Q: What surface does the binder cover on this target, a histidine phosphatase family protein from Eubacteriales?

The target sequence: MRVLLVRHGETDWNAAGKIQGVSDIALNERGRAQAAELAGRLAGEGAERIYSSPLKRACETAEILGRALNLPVLAAPELTELNFGVWEGCSWAEIGERWPEQFSAYSADRRNYAPPGGESYADMLRRAAPFIGRLRKAPGGAAVCVAHSAVIRALMADELGLEVGESYKAIRLPNGVVMALESLN

The starting minibinder, 65 residues long: MIKKYDFSNMSEEELLEELKKLYKKGDKEEFFDFSDQLLFYLMEKGNKKFAKKVFKEVKEGIKNF

Modelled complex:
Amino acid sequence: MRVLLVRHGETDWNAAGKIQGVSDIALNERGRAQAAELAGRLAGEGAERIYSSPLKRACETAEILGRALNLPVLAAPELTELNFGVWEGCSWAEIGERWPEQFSAYSADRRNYAPPGGESYADMLRRAAPFIGRLRKAPGGAAVCVAHSAVIRALMADELGLEVGESYKAIRLPNGVVMALESLN
Amino acid sequence: MIKKYDFSNMSEEELLEELKKLYKKGDKEEFFDFSDQLLFYLMEKGNKKFAKKVFKEVKEGIKNF
């Protein structure tokens, strides 16, 4: 199947520049509007079902899409955002001030360095990449996967053979973005 | 939402030249609107080879911002 990776709608923590990870922040009003608009953009894509991260912001986005597109929504824990551990609720500026050595180690090797109390991008990819790979190899039209910026960025980086840290400067993943991966069937 | 681009009528050489023009112009928003959409288009088409070349050009361009 084609896989349509969707970043959930905006939350108040997105608007405030705060890292969310597994902190379970709901959509704000703009985020709900983004999800409604996104349903119109997806209507012609031949999607047969929606998979969603279990986090509220993803589930709410997926539920809005599922109602608008008349599609089933299935939970996919494999799509849960990167666990940022003790950095959750902070801005990147605050992290650089409070954990300068750990942030330097993270910036040097995002793939293998886990934020304190969190997980590495490699840990996240061990759950997300096989799930997406199975969908891409499955028969059918398309599946929507509602996920998060780090998940989508890691999958994109693997697809292109890039380092995740390099992609942060070069590629933006705004709320409501759709990134399609070709079928491998 | 921002200008939507249609890449289907442009060659790889024309697309790379457009990227260079945009970052020399210095409008970050316009540059990233074009480059993000181009990368997403190429990934959807499975053109990974050219997508990597575009990504390399974008990395070079952002050094001037």

A: Its second and third helices cover a hydrophobic patch that includes target Met156, Leu160, Leu162, Ile171 and Met179, bordered by charged Glu159, Glu166 and Arg172. All structures and binding outcomes here are computed predictions, not measurements.

Q: Do the binder substitutions p.Lys4Arg, p.Phe32Tyr, p.Asp33Lys and p.Phe55Tyr push affinity up or down?

A: Far down, by prediction, with no reliable placement of the binder. Binder Asp33 forms a salt bridge with target Arg172, which lysine may repel, and tyrosine adds a hydroxyl where binder Phe55 meets target Leu162 and Ile171.

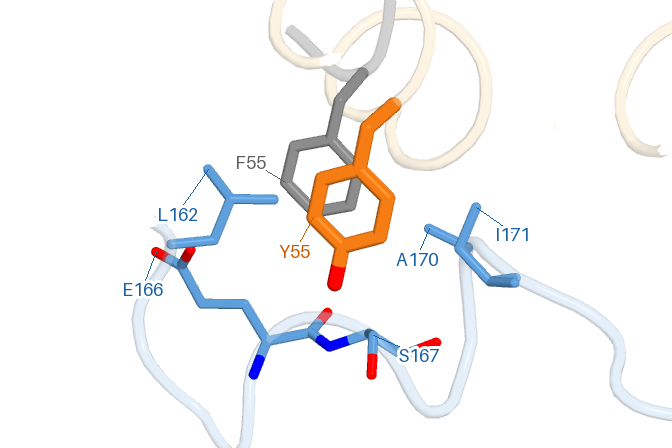
Binder p.Phe55Tyr near target Leu162, Glu166 and Ile171, with the old side chain gray, the new orange and target residues blue. Here and below, any dashes link polar atoms that lie close in one sampled model; the discussion ignores those that don't recur across predictions.

Q: Do p.Asp33Gln, p.Phe40Met, p.Lys48Tyr and p.Lys52Leu weaken or strengthen the starting design's binding?

A: They weaken predicted binding greatly, leaving the new contacts uncertain. Binder Asp33 and Lys48 give up the charges that pair with target Arg172 and Glu159, which may contribute.

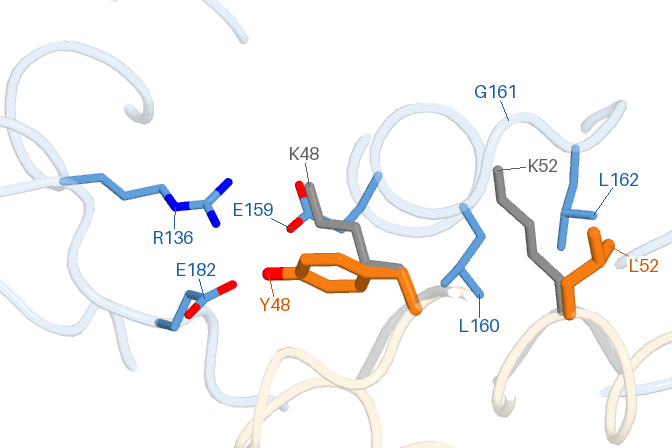
Binder p.Lys48Tyr and p.Lys52Leu near target Arg136, Glu159 and Leu160.

Q: With p.Glu29Asp, p.Phe40Met, p.Met43Gln and p.Lys52Glu, does the binder hold on more firmly?

A: No, far less firmly in the model, which finds no convincing fit. Binder Met43 rests against target Met156, Leu160 and Met179, probably a poor setting for glutamine's polar amide.

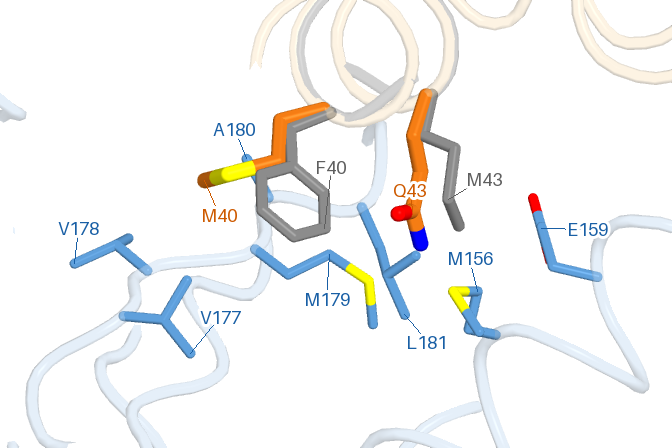
Binder p.Phe40Met and p.Met43Gln near target Met156, Val177 and Met179.

Q: Which way do p.Asp36Thr, p.Phe40Ile, p.Met43Phe and p.Val58Ala move affinity?

A: Up, as predicted, so all four enter the running best. Binder Phe43 keeps methionine's contacts and also reaches target Leu181, perhaps filling the patch better, while the smaller Ile40 retains target Val177 and Met179. Binder Thr36 preserves the hydrogen bond to target Arg172's backbone, though the salt bridge goes. No single substitution can take the credit.

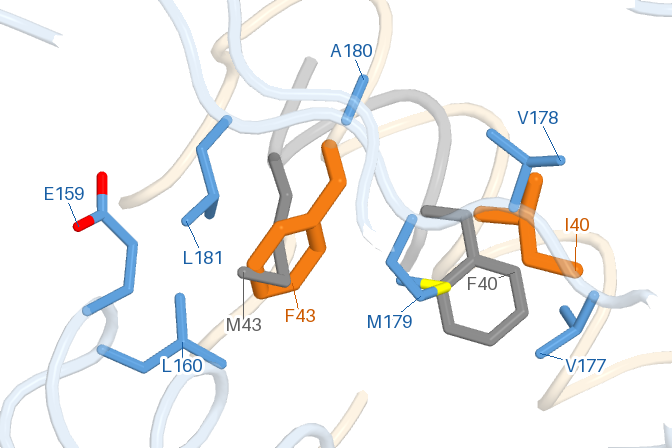
Binder p.Met43Phe and p.Phe40Ile near target Leu160, Val177, Met179 and Leu181.

Q: Is binding weaker or stronger after p.Phe32Asp, p.Ile40Val, p.Lys48Leu and p.Phe55Asn?

A: Much weaker, computationally, without a dependable bound arrangement. Polar groups replace the binder rings lying against target Arg172 and Ile171, and leucine cannot pair with target Glu159. Either change could hurt.

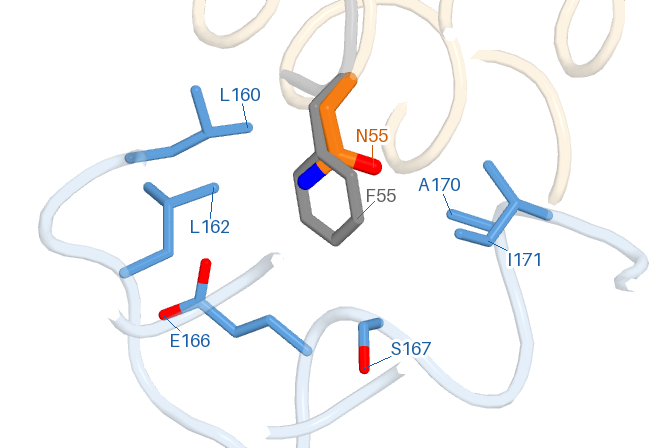
Binder p.Phe55Asn near target Leu162, Ala170 and Ile171.

Q: Does p.Lys56Glu alone give a firmer hold?

A: No, the expected hold is about the same, and the substitution is not kept. Either side chain only grazes target Leu162, which may explain why charge matters little here.

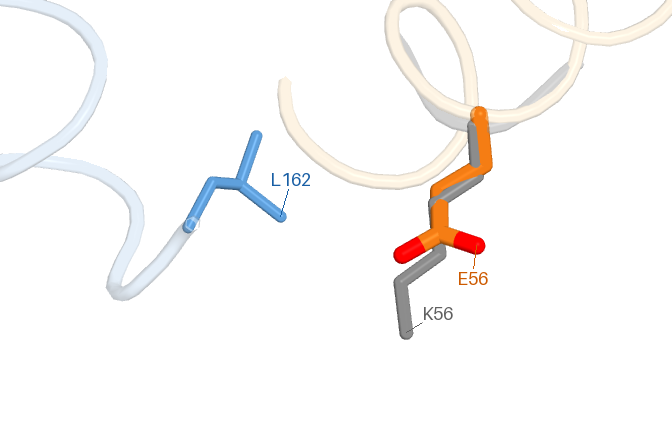
Binder p.Lys56Glu near target Leu162.

Q: Do p.Glu29Lys, p.Phe32Ile, p.Phe55Gly and p.Lys59Leu raise or lower affinity?

A: They raise predicted affinity and join the running best. Binder Ile32 lies along target Lys169 through Arg172, whereas phenylalanine meets only Arg172. Binder Leu59 covers target Leu162, Glu166, Lys169 and Ala170, much of the surface that binder Phe55 vacates. Binder Ser35 and Thr36 gain hydrogen bonds to target Ala170's backbone. Removing the rings may let the helices settle closer, outweighing the lost salt bridge between binder Glu29 and target Arg172.

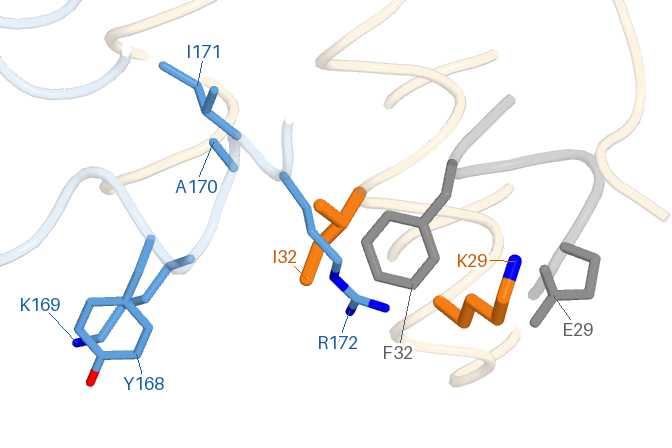
Binder p.Phe32Ile and p.Glu29Lys near target Lys169 through Arg172.

Q: Do p.Phe31Tyr, p.Ala51Val, p.Ala58Glu and p.Leu59Ile weaken or strengthen binding?

A: They weaken it sharply in the prediction, and the binder's position is unresolved. Glutamate may be too large and charged beside target Ala170, and isoleucine's earlier branch may disturb the packing that binder Leu59 provides.

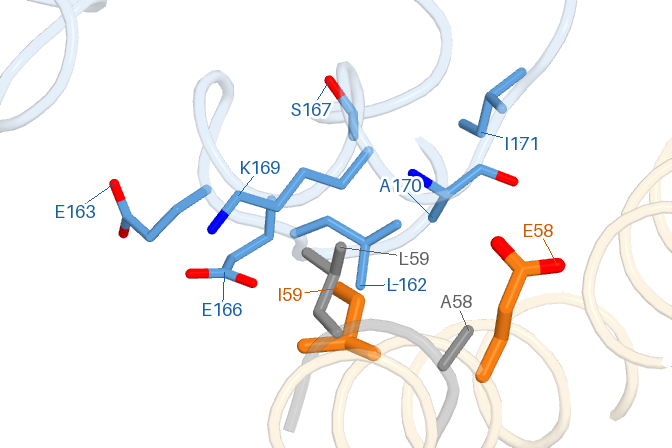
Binder p.Leu59Ile and p.Ala58Glu near target Leu162, Glu166 and Ala170.

Q: Is the grip firmer with p.Lys4Glu, p.Lys29Asp, p.Ser35Ala and p.Lys56Glu?

A: No, the modelled grip is about as before, so the running best stands. Binder Asp29 gains a salt bridge and hydrogen bond with target Arg172, but binder Ala35 loses serine's bond to target Ala170. These effects may cancel.

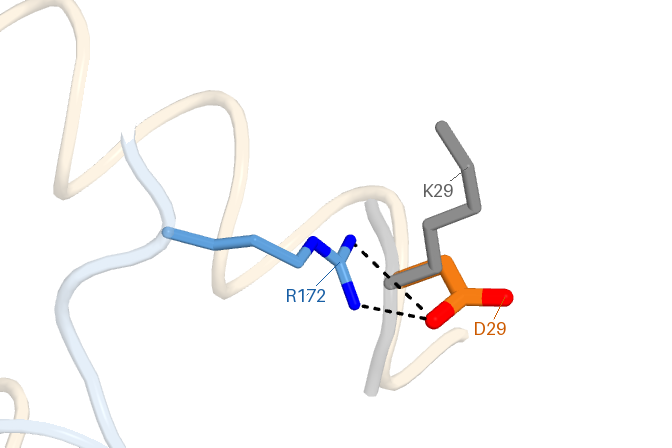
Binder p.Lys29Asp near target Arg172.

Q: Do p.Leu39Asn, p.Lys52Tyr, p.Ala58Asn and p.Leu59Ile send affinity up or down?

A: Far down, by computation, with no trustworthy complex. Binder Leu39 sits against target Leu160 and Ile171, whose side chains offer asparagine no hydrogen bonds. That mismatch is one plausible cause.

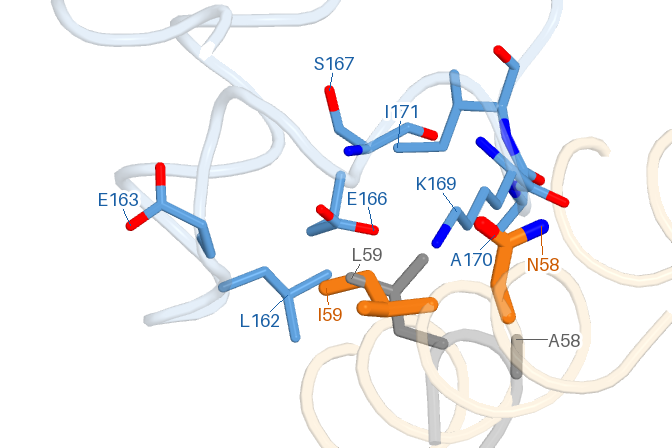
Binder p.Leu59Ile and p.Ala58Asn near target Leu162, Glu166 and Ala170.

Q: Does binding weaken or strengthen with p.Lys29Arg, p.Phe43Met, p.Glu44Asp and p.Gly55Ala?

A: Neither; predicted binding is steady, and none is kept. Binder Met43 loses the ring's contacts with target Met156, Met179 and Leu181. In possible compensation, binder Ala55 nestles against target Leu160 and Leu162, and binder Asp44 pairs with target Arg2.

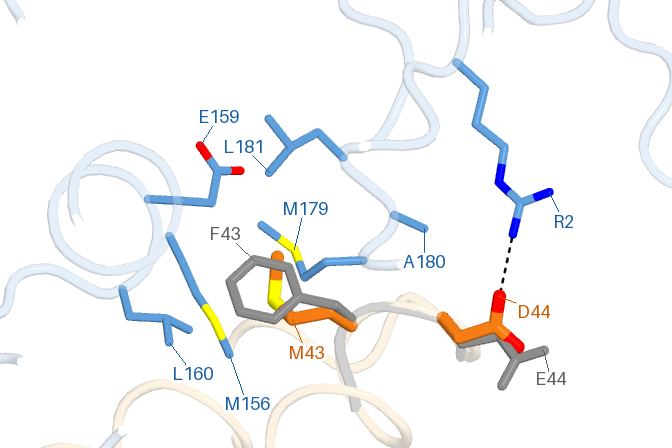
Binder p.Phe43Met and p.Glu44Asp near target Arg2, Leu160 and Met179.

Q: Would p.Leu39Glu, p.Lys48Asn, p.Gly55Phe and p.Lys56Arg tighten the hold?

A: No, the predicted hold is far looser, with no settled orientation. Glutamate brings charge to target Leu160 and Ile171, and asparagine cannot form the salt bridge with target Glu159. Phenylalanine fits binder position 55 in earlier designs, but might now compete with binder Leu59.

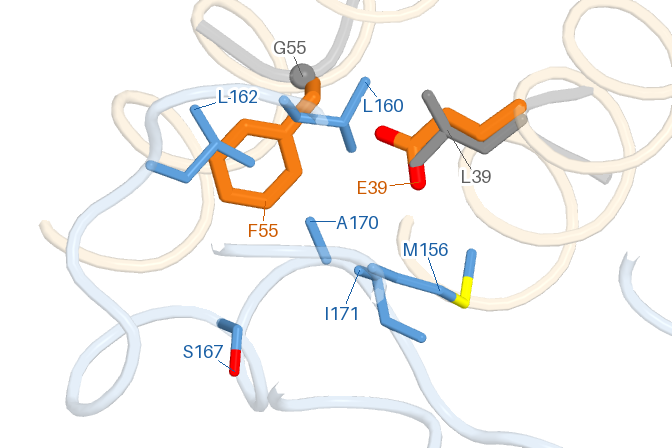
Binder p.Gly55Phe and p.Leu39Glu near target Leu160, Leu162 and Ile171.

Q: Where does affinity go with p.Leu39Asp, p.Phe43Tyr, p.Lys48Leu and p.Lys56Arg?

A: Steeply down in the model, which cannot place the binder reliably. A carboxylate and a hydroxyl would face the hydrophobic patch around target Leu160, where shedding their water is probably costly.

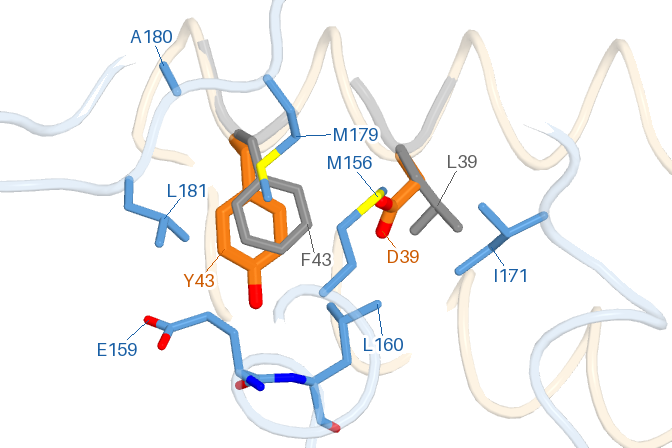
Binder p.Phe43Tyr and p.Leu39Asp near target Met156, Leu160 and Ile171.

Q: Do p.Lys29Arg, p.Ile32Met, p.Ala51Leu and p.Lys52Tyr weaken or strengthen binding?

A: They weaken computed binding greatly. Of binder Ile32's partners, methionine keeps only target Arg172, suggesting a poorer shape for that stretch. Binder Leu51 and Tyr52 both touch target Leu160, so added bulk there does not rescue the combination.

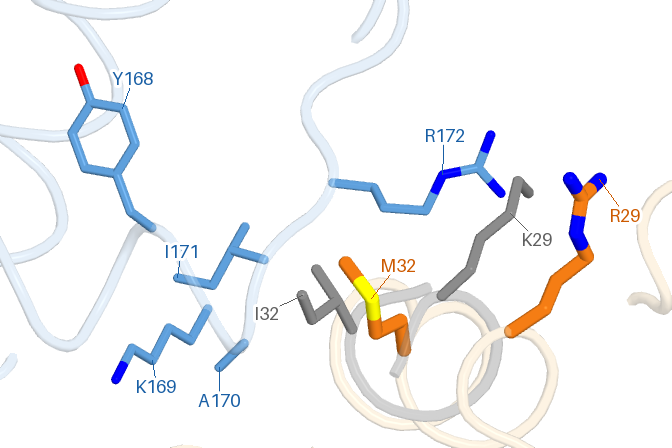
Binder p.Ile32Met and p.Lys29Arg near target Lys169 through Arg172.

Q: With just p.Ile62Ala, does the binder hold on more firmly?

A: Yes, more firmly by prediction, making this the running best. Binder Ile62 has no consistent target contact by now, whereas Ala62 meets target Lys169, which binder Leu59 releases. A smaller side chain may allow a closer approach, though this exchange of contacts does not fully explain the gain.

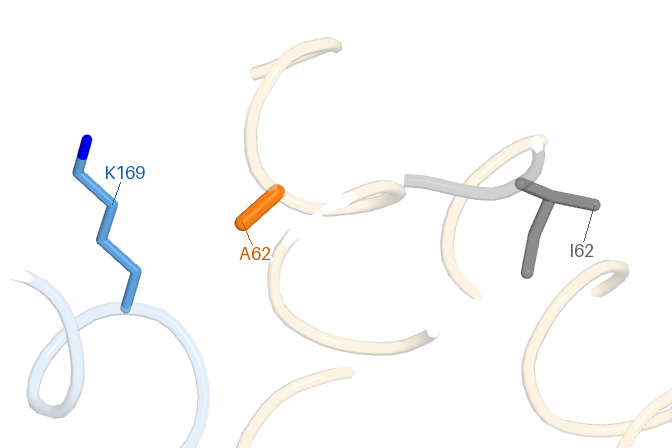
Binder p.Ile62Ala near target Lys169.

Q: Do p.Ile2Leu, p.Ile40Trp, p.Phe43Ile and p.Gly46Tyr push affinity up or down?

A: Far down, the prediction says. Binder Trp40 adds contacts with target Arg172, Pro174 and Met179, and binder Tyr46 hydrogen bonds to target Arg2. However, binder Ile43 loses target Glu159, Met179 and Leu181, binder Ile32 loses target Lys169 and Ile171, and binder Ser35 loses its hydrogen bond. The new bulk may unseat the existing interface.

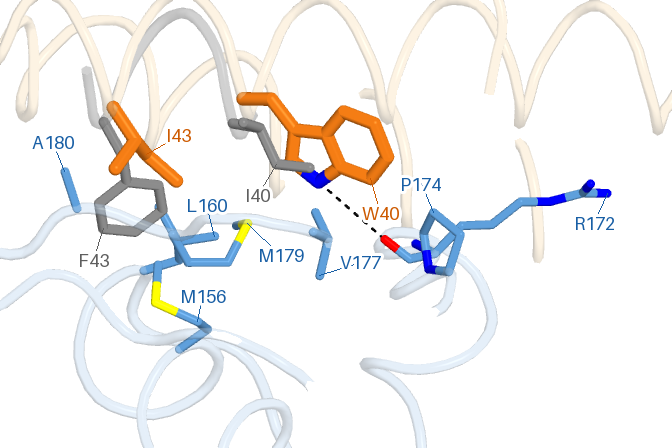
Binder p.Phe43Ile and p.Ile40Trp near target Met156, Pro174 and Met179.

Q: Is binding weakened or strengthened by p.Ser35Gly, p.Thr36Glu, p.Lys52Glu and p.Ala62Trp?

A: Greatly weakened, as modelled. Binder positions 35 and 36 lose their hydrogen bonds to target Ala170's backbone, and binder Ile32 again parts from target Lys169 and Ile171. Binder Trp62 still touches target Lys169, but may prop the surfaces apart.

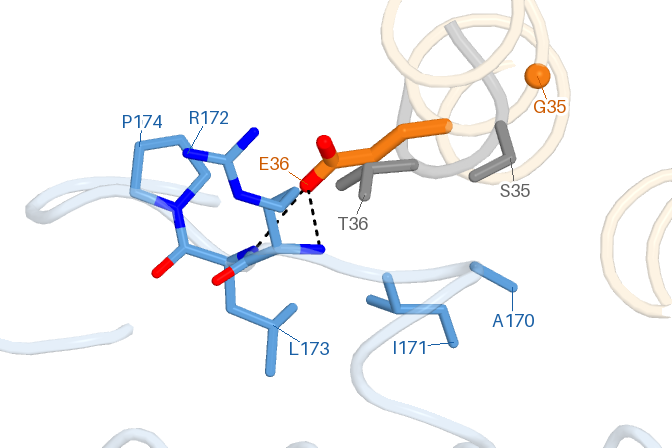
Binder p.Thr36Glu and p.Ser35Gly near target Ala170, Ile171 and Arg172.

Q: Which design comes out best overall?

A: The one from the p.Ile62Ala trial, predicted to bind far better than the start. It also carries p.Glu29Lys, p.Phe32Ile, p.Asp36Thr, p.Phe40Ile, p.Met43Phe, p.Phe55Gly, p.Val58Ala and p.Lys59Leu.

Its sequence: MIKKYDFSNMSEEELLEELKKLYKKGDKKEFIDFSTQLLIYLFEKGNKKFAKKVGKEALEGAKNF

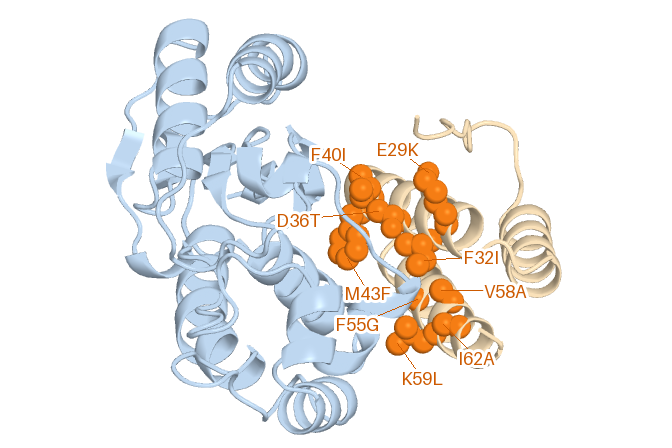
The final complex, with the target pale blue, the binder pale orange and side chains that differ from the start as orange spheres.

Q: What does this target want from a binder?

A: The predictions favor a hydrophobic center: binder Leu39 against target Leu160 and Ile171, Ile40 against target Val177, and Phe43 among target Met156, Met179 and Leu181. Along target Lys169 through Arg172, they favor branched Ile32 and the small hydrogen bonders Ser35 and Thr36 on the binder. On the third helix, they favor Lys48 paired with target Glu159, and Leu59 on target Leu162, with small residues at binder positions 55, 58 and 62.

They disfavor combinations that put polar groups at binder positions 39 or 43, add bulk at 58 or 62, or remove both hydrogen bonds to target Ala170. Only the benefit of binder Ala62 is isolated; the other preferences are inferred from grouped substitutions.